The target is the hydrogenase maturation factor HypA from Cyanobacteriota.

Target sequence: MHETDMTKALIMTVRDWYDSQPEKLKIEKIHLMVGEFTCVEPVSLQFAFEVQTANTFLAGVELAIKNIPLIAYCHCCQKDYQPQIGQQYSCPTCRSPMEDIRSGRELKIDHIEYSLVS

Starting nanobody, numbered sequentially along its chain: QVQLVESGGGSVQAGGSLRLSCAASGSTAFVNIYGWFRQAPGKEREGVAALSRIDGTTYYANSVKGRFTVSLDNAKNTVYLQMNSLKPEDTALYYCAASLLLLRVGAYEDDMDYWGQGTQVTVSA

The two are predicted to dock like this:
Amino acid sequence: MHETDMTKALIMTVRDWYDSQPEKLKIEKIHLMVGEFTCVEPVSLQFAFEVQTANTFLAGVELAIKNIPLIAYCHCCQKDYQPQIGQQYSCPTCRSPMEDIRSGRELKIDHIEYSLVS
Amino acid sequence: QVQLVESGGGSVQAGGSLRLSCAASGSTAFVNIYGWFRQAPGKEREGVAALSRIDGTTYYANSVKGRFTVSLDNAKNTVYLQMNSLKPEDTALYYCAASLLLLRVGAYEDDMDYWGQGTQVTVSA
């Protein structure tokens, strides 16, 4: 159900954007940034999108997902590290808790590919 | 780019009411969450309220629940915070913020992509 709710929000956001455009256009591809820390499975999200858009203005539109890794910064070691999702979140060197997330929480539209309808 | 401009701050006696406004402009179609935050002197900034532009879901901090109401006028791209039954501890600089995140309704500072300059609210005993 998590992917279903995300797809609903995505469709509504894209509709608002589409309706705000001054010219008619055909949406070809939606580029979505998805962070590793969201725990979203790209294949599941793409499937939910296809199912939920089948009878909408987005039918047949490709959803391209850019995976963004979870990167944290250890202030003690002054270095980035990549936590292991579901296992170990602390700094592997000094074991400081994960407190400074530099990437991996993204769930955003990056951009939309479209063509103008003349 | 989203620009946020707060207004409606001021001084009021305890028990009074104020309504804050936040005018959003720019690429607002991609904004999914509007949030209100506040920072009292000597304290960290804290989340107060949030609203999903997508489905109208709201969040309130426990300290303001039942007293504050967040709302959105989509036609004006303006977010409101109605503050009733104000207390001296509500005195703070209040910020409007906007998030492009598709899900996760809440007043979480790290989720916000754009911030206003803030408007002062002062509640006297």

Nothing here was measured: every structure and every effect on binding comes from computational prediction.

## Candidate 1

How does predicted binding shift, if at all, with A29L/L103I? It shifts downward. In the starting nanobody, Ala29 in CDR1 rests against HypA's Trp17, while Leu103 in CDR3 lies against its Asp5, Met6 and Leu107. The variant cannot be placed reliably, so either the added bulk or the altered branching could be responsible. The starting sequence remains the working design.

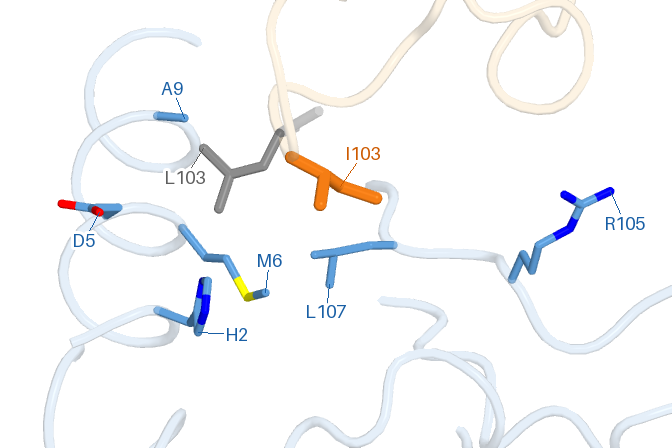
L103I near HypA's Asp5, Met6 and Leu107, with the old side chain gray, the new one orange and target residues blue. Throughout, dashed lines are the polar contacts of just the one model drawn; some don't hold up in repeat predictions, and the text doesn't count them.

## Candidate 2

Does binding survive D113N intact? No, it is predicted to weaken. Asp113 in CDR3 forms a salt bridge with the target's Lys108. Asparagine keeps the shape but removes the charge, and no dependable pose emerges. This suggests that the charge matters, and Asp113 stays.

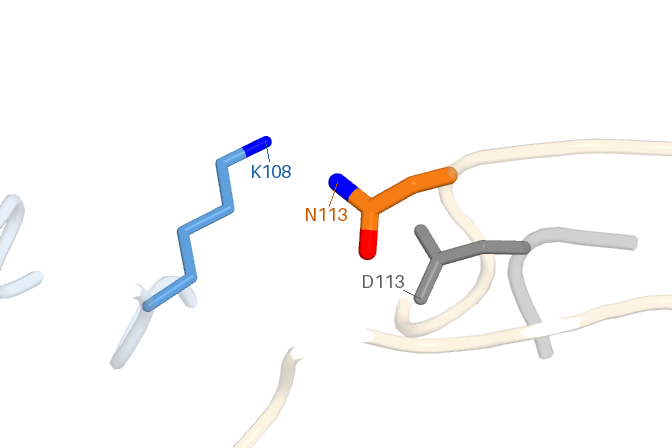
D113N beside the target's Lys108.

## Candidate 3

Would you expect A29L/R53Y/L101Y/L102Y to improve, impair or maintain binding? It likely impairs it, and the pose becomes uncertain. Besides enlarging residue 29, the set removes the charge that pairs Arg53 in CDR2 with HypA's Asp16. It also substitutes bulky rings for two CDR3 leucines touching the target's Leu107. No single replacement can be blamed, and none is kept.

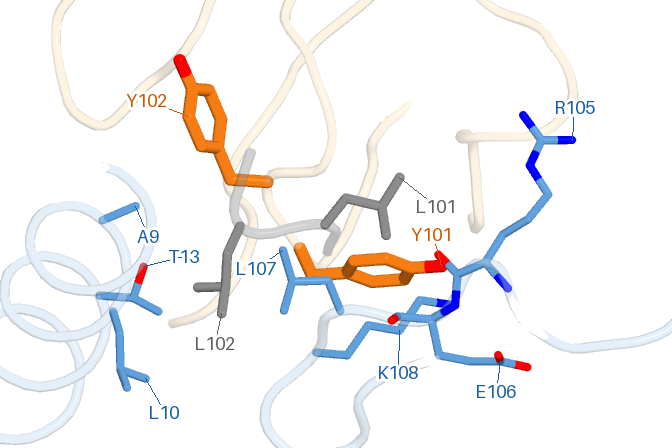
L101Y and L102Y overlaid on the earlier pose, near target residues Ala9, Leu10 and Leu107.

## Candidate 4

If L102V went into the binder, would the complex be more or less stable? Less stable, by prediction. The nanobody's Leu102 contacts Ala9 and Leu10 on a HypA helix and Leu107 on a strand, where it also makes a backbone-to-backbone hydrogen bond. Valine yields no reliable pose, perhaps because it is too short to fill this hydrophobic site. Leucine stays.

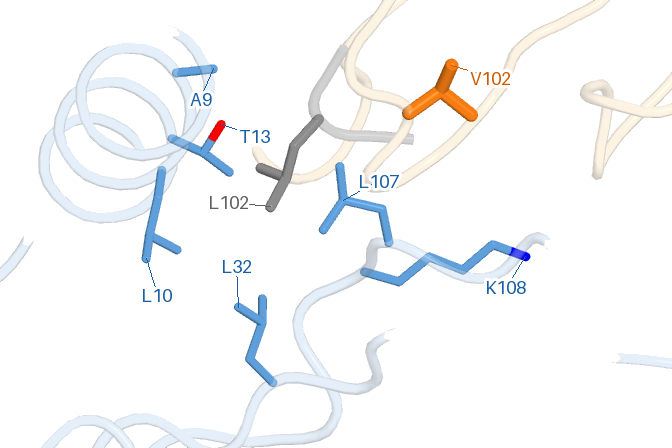
L102V overlaid on the earlier pose, among target residues Ala9, Leu10 and Leu107.

## Candidate 5

What does A29S do to modelled binding? It leaves it about the same. Serine adds a hydroxyl where alanine touches HypA's Trp17, but its contacts cannot be read because the pose is uncertain. The working design is unchanged.

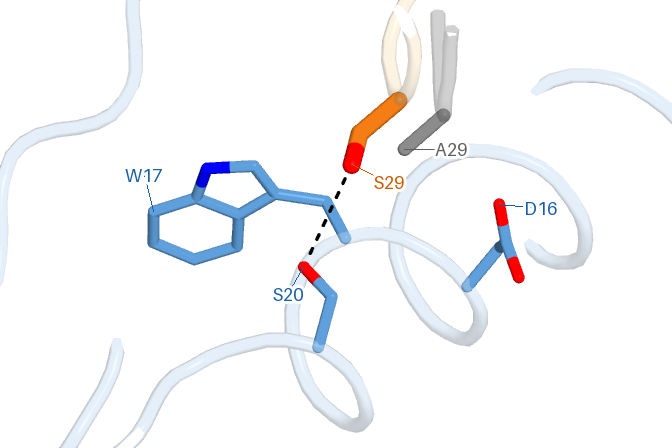
A29S near the target's Asp16, Trp17 and Ser20.

## Candidate 6

Does predicted binding hold up under L103T? Yes, and it improves. Of leucine's partners on the target, Asp5, Met6 and Leu107, the smaller and more polar threonine keeps only Leu107. The contacts do not explain the gain, but L103T enters the working design.

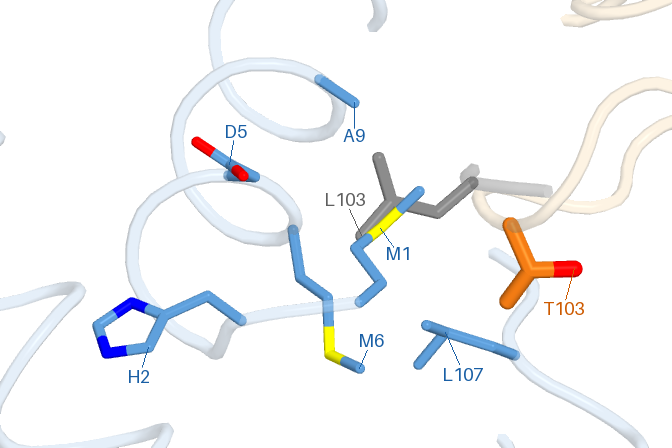
L103T near the target's Asp5, Met6 and Leu107.

## Candidate 7

Is L101N expected to improve, impair or maintain binding? It likely improves it. In the working design, Leu101 leans on HypA's Glu106 and Lys108. Asparagine instead forms a hydrogen bond to the backbone of the target's Leu107. A small amide plausibly suits this stretch of charged side chains and accessible backbone better than a hydrocarbon does. L101N is carried forward.

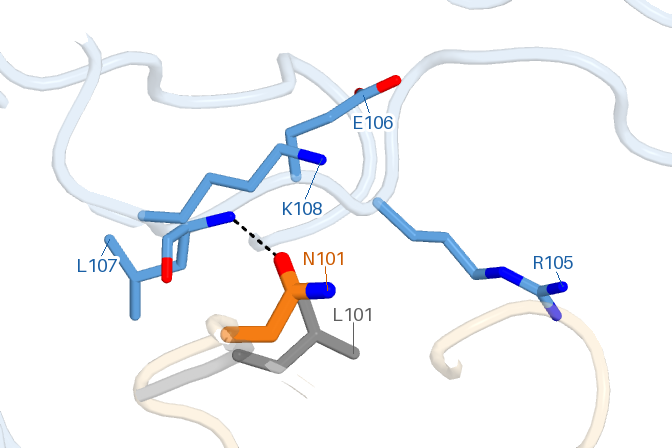
L101N alongside the target's Glu106, Leu107 and Lys108.

## Candidate 8

With F30L/N101L, would the complex be more or less stable? Much less stable in the prediction, with no trustworthy pose. Phe30 in CDR1 sits against HypA's Trp17, Ile109 and Ile112, a hydrophobic patch that leucine may fill less well. N101L also undoes the previous gain by removing the hydrogen-bonding amide, so the loss cannot be pinned on F30L alone. Both are dropped.

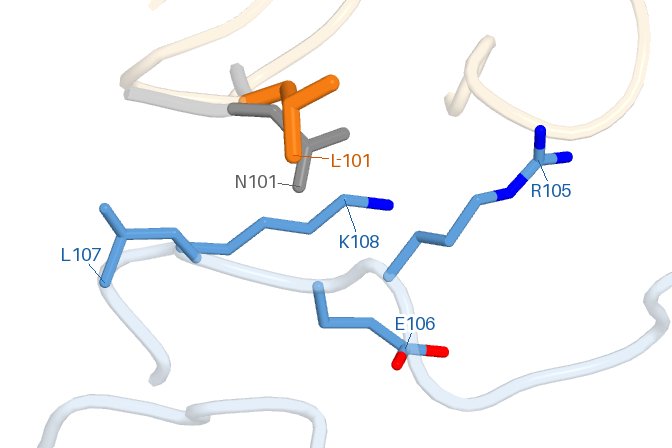
N101L alongside target residues Arg105 to Lys108.

## Candidate 9

Which way does predicted binding move with I54L/D110R? Upward. In CDR2, Ile54 touches only HypA's Met12, whereas leucine also reaches Ala9. In CDR3, reversing the charge at 110 swaps a salt bridge with the target's Arg105 for one with its Asp100, and the nanobody's Asp111 pairs with Arg105. Broader packing and better-distributed charges could each contribute. Both replacements join the working design.

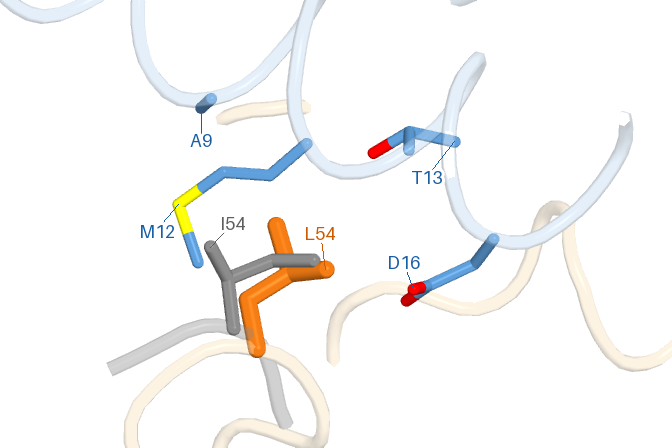
I54L against the target's Ala9, Met12, Thr13 and Asp16.

## Candidate 10

Does binding come through A29T/T57S/L100F/T103L intact? Yes, and it is predicted to improve. Thr29 adds HypA's Asp16 to the existing Trp17 contact, and the restored Leu103 meets the target's Leu107, where Thr103 had only grazed its Met1.

Residue 57 in CDR2 has no lasting contact before or after, and Phe100 only skims HypA's Leu107 and Lys108, although Leu100 rested on that lysine. Asn101 gains contact with the same lysine and a hydrogen bond to the backbone of the target's Arg105. The credit cannot be divided, and all four are carried forward.

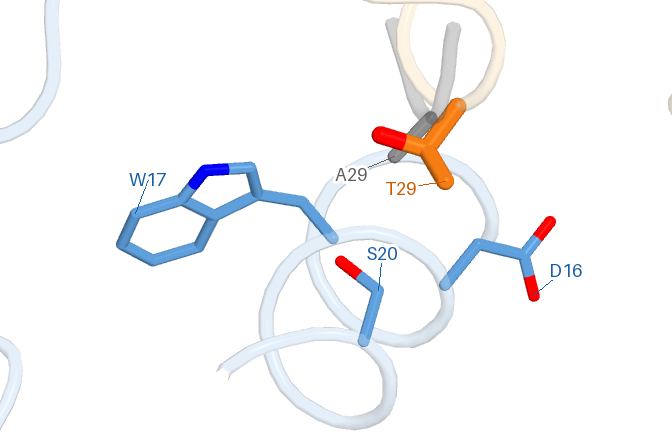
A29T near the target's Asp16, Trp17 and Ser20.

## Candidate 11

Should T29F/L103G/Y108L/R110E improve, impair or maintain binding? It likely impairs it severely. Phe29 extends its contacts to HypA's Ser20, but Gly103 has no side chain to lay against the target's Leu107, and Glu110 forfeits the salt bridge to its Asp100. Binder residue 108 only brushes HypA's Arg105 either way. The losses may outweigh the extra contact, and the set is discarded.

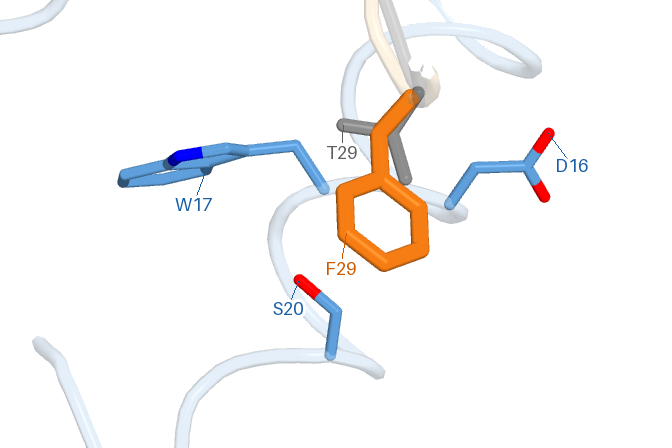
T29F near the target's Asp16, Trp17 and Ser20.

## Candidate 12

Would F30Y/L54F/N101Y/L103Q make the complex more or less stable? Far less stable, as modelled. Tyr30 brings a hydroxyl to the site on HypA's Trp17, Phe54 adds bulk by its Ala9 and Met12, and Gln103 brings polarity to its Leu107. Tyr101 gives up the amide that bonds to the target's backbone. Without a reliable pose these effects cannot be separated, and the working design stands.

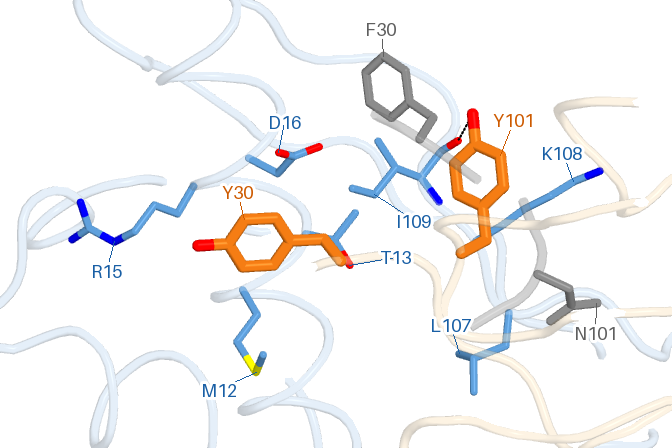
N101Y and F30Y, with target residues including Thr13, Asp16, Leu107 and Ile109.

## Candidate 13

How does computed binding respond to T29S/L54I/Y108F/R110D? It falls. Ser29 keeps threonine's partners, and Phe108 loses only a glancing contact. Ile54 and Leu102, however, both lose touch with HypA's Ala9. Asp110 trades the target's Asp100 for its Arg105, and the nanobody's Asp111 loses its own bridge to that arginine. The neighboring aspartates may compete for one partner. Despite added packing by binder residues 100 and 103, the set is not kept.

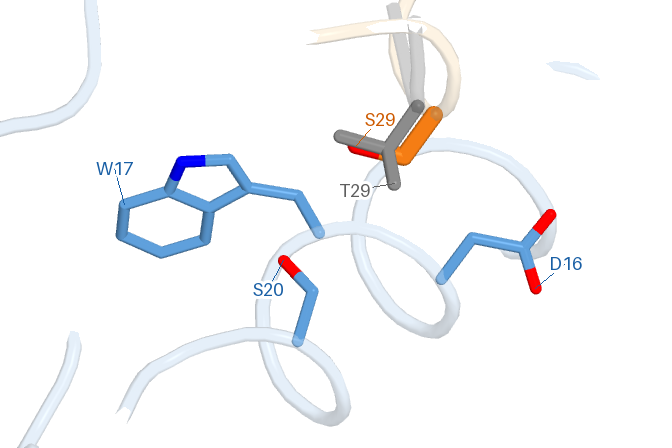
T29S beside the target's Asp16, Trp17 and Ser20.

## Candidate 14

Does binding survive T29S/D111Y intact? No, the prediction weakens sharply. Ser29 exchanges contact with HypA's Asp16 for a hydrogen bond to its Ser20. Tyr111 lies against the target's Arg105 but cannot form a salt bridge, and Asn101 loses its bond to that arginine's backbone. The missing charge is a plausible cause, though it is not tested alone. Neither replacement is adopted.

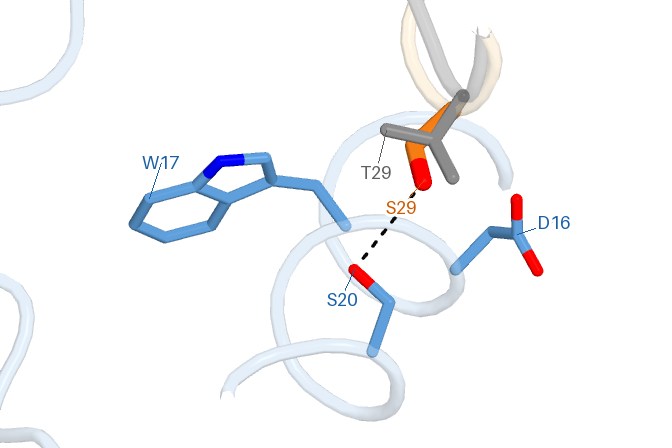
T29S with the target's Asp16, Trp17 and Ser20.

## Candidate 15

Is L54E/N101Y/L102W/D113L likely to improve, impair or maintain binding? It is predicted to impair it greatly, and the nanobody docks differently. Glu54 leaves HypA's Ala9 and Met12 to pair with its Lys108, close to the like-charged Glu106. Leu113 moves from that lysine to the target's Asp16 and Trp17. Tyr101 loses the backbone bonds, and Trp102 finds no steady partner. The new contacts apparently fail to compensate, so the working design stays.

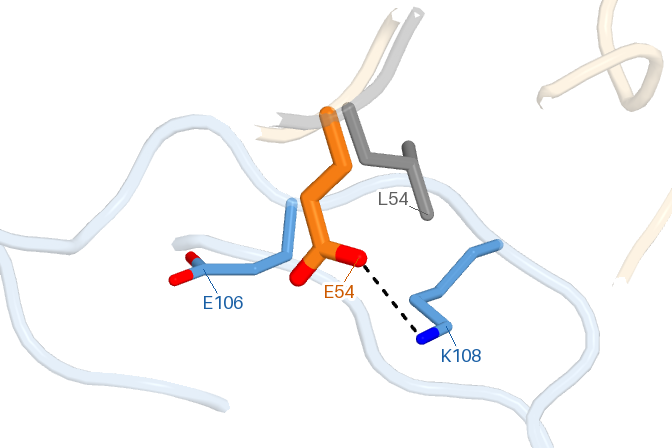
L54E near the target's Glu106 and Lys108, with the old binder overlaid on the new pose.

## Candidate 16

If F30D/L54V went in, would the complex be more or less stable? Much less stable, by prediction, and no convincing pose emerges. Asp30 puts a charge where phenylalanine meets HypA's Trp17, Ile109 and Ile112, and burying an unpaired charge is usually costly. Valine may also be too short to span the target's Ala9 and Met12. Both are rejected.

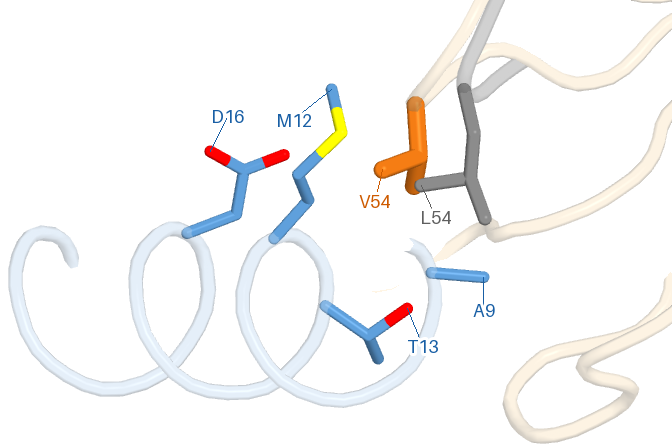
L54V near the target's Ala9, Met12, Thr13 and Asp16.

## Candidate 17

Does V105G shift predicted binding? Yes, downward. Neither valine nor glycine at this CDR3 position makes lasting contact with HypA. Elsewhere, Leu103 gains the target's Met6, while the nanobody's Arg104 approaches the target's like-charged Arg105. Glycine may loosen the loop, but the contacts do not settle the cause. Valine stays.

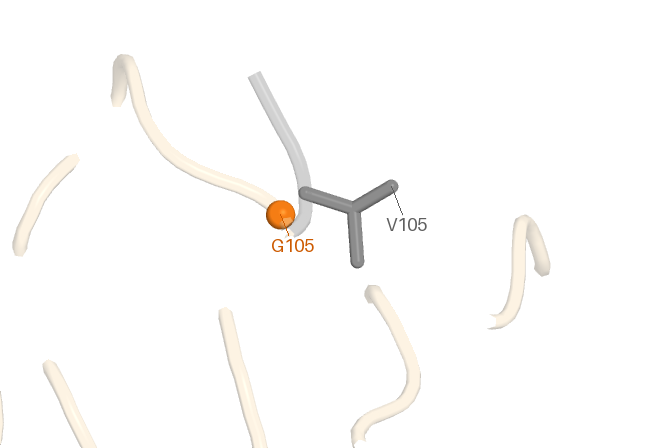
V105G, with no target residue close enough to be drawn.

## What HypA favors

The best design is candidate 10, which carries A29T/I54L/T57S/L100F/L101N/D110R relative to the start. It is predicted to bind far better than the starting nanobody, with a confidently modelled interface.

Final sequence: QVQLVESGGGSVQAGGSLRLSCAASGSTTFVNIYGWFRQAPGKEREGVAALSRLDGSTYYANSVKGRFTVSLDNAKNTVYLQMNSLKPEDTALYYCAASFNLLRVGAYERDMDYWGQGTQVTVSA

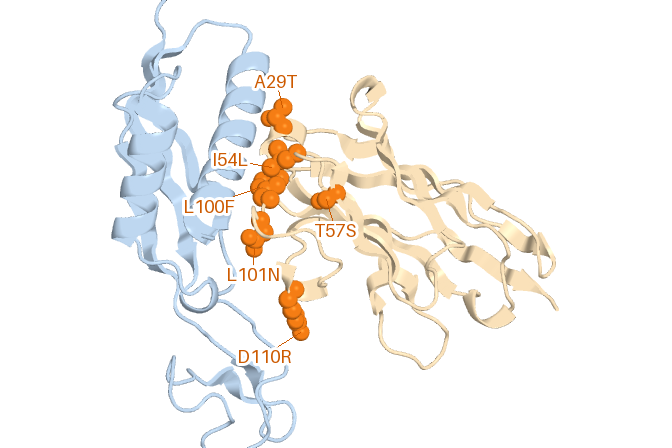
The final complex, with HypA pale blue, the nanobody pale orange and side chains that differ from the start as orange spheres.

The predictions favor hydrophobic anchors where HypA's helix meets its strand: Phe30 against the target's Trp17, Ile109 and Ile112, and Leu102 against its Ala9, Leu10 and Leu107. Leu54 covers the target's Ala9 and Met12, and a compact Thr29 fits beside its Asp16 and Trp17, though these two are adopted only in combinations. Position 103 is less strict, since leucine and threonine each appear in an improved design.

Around this core, the predictions favor matched polar groups. Asn101 bonds to the backbone of HypA's Arg105 and Leu107. The nanobody's Arg53, Arg110, Asp111 and Asp113 pair with the target's Asp16, Asp100, Arg105 and Lys108, respectively, although Arg110 also lies near HypA's like-charged Arg102.

On single-replacement evidence, the changes to avoid in the binder are shortening Leu102, neutralizing Asp113 and putting glycine at 105. Replacing Phe30, placing aromatic rings at 101 or 102, and giving up the salt bridges at 110 and 111 also look unfavorable, but only as parts of larger sets.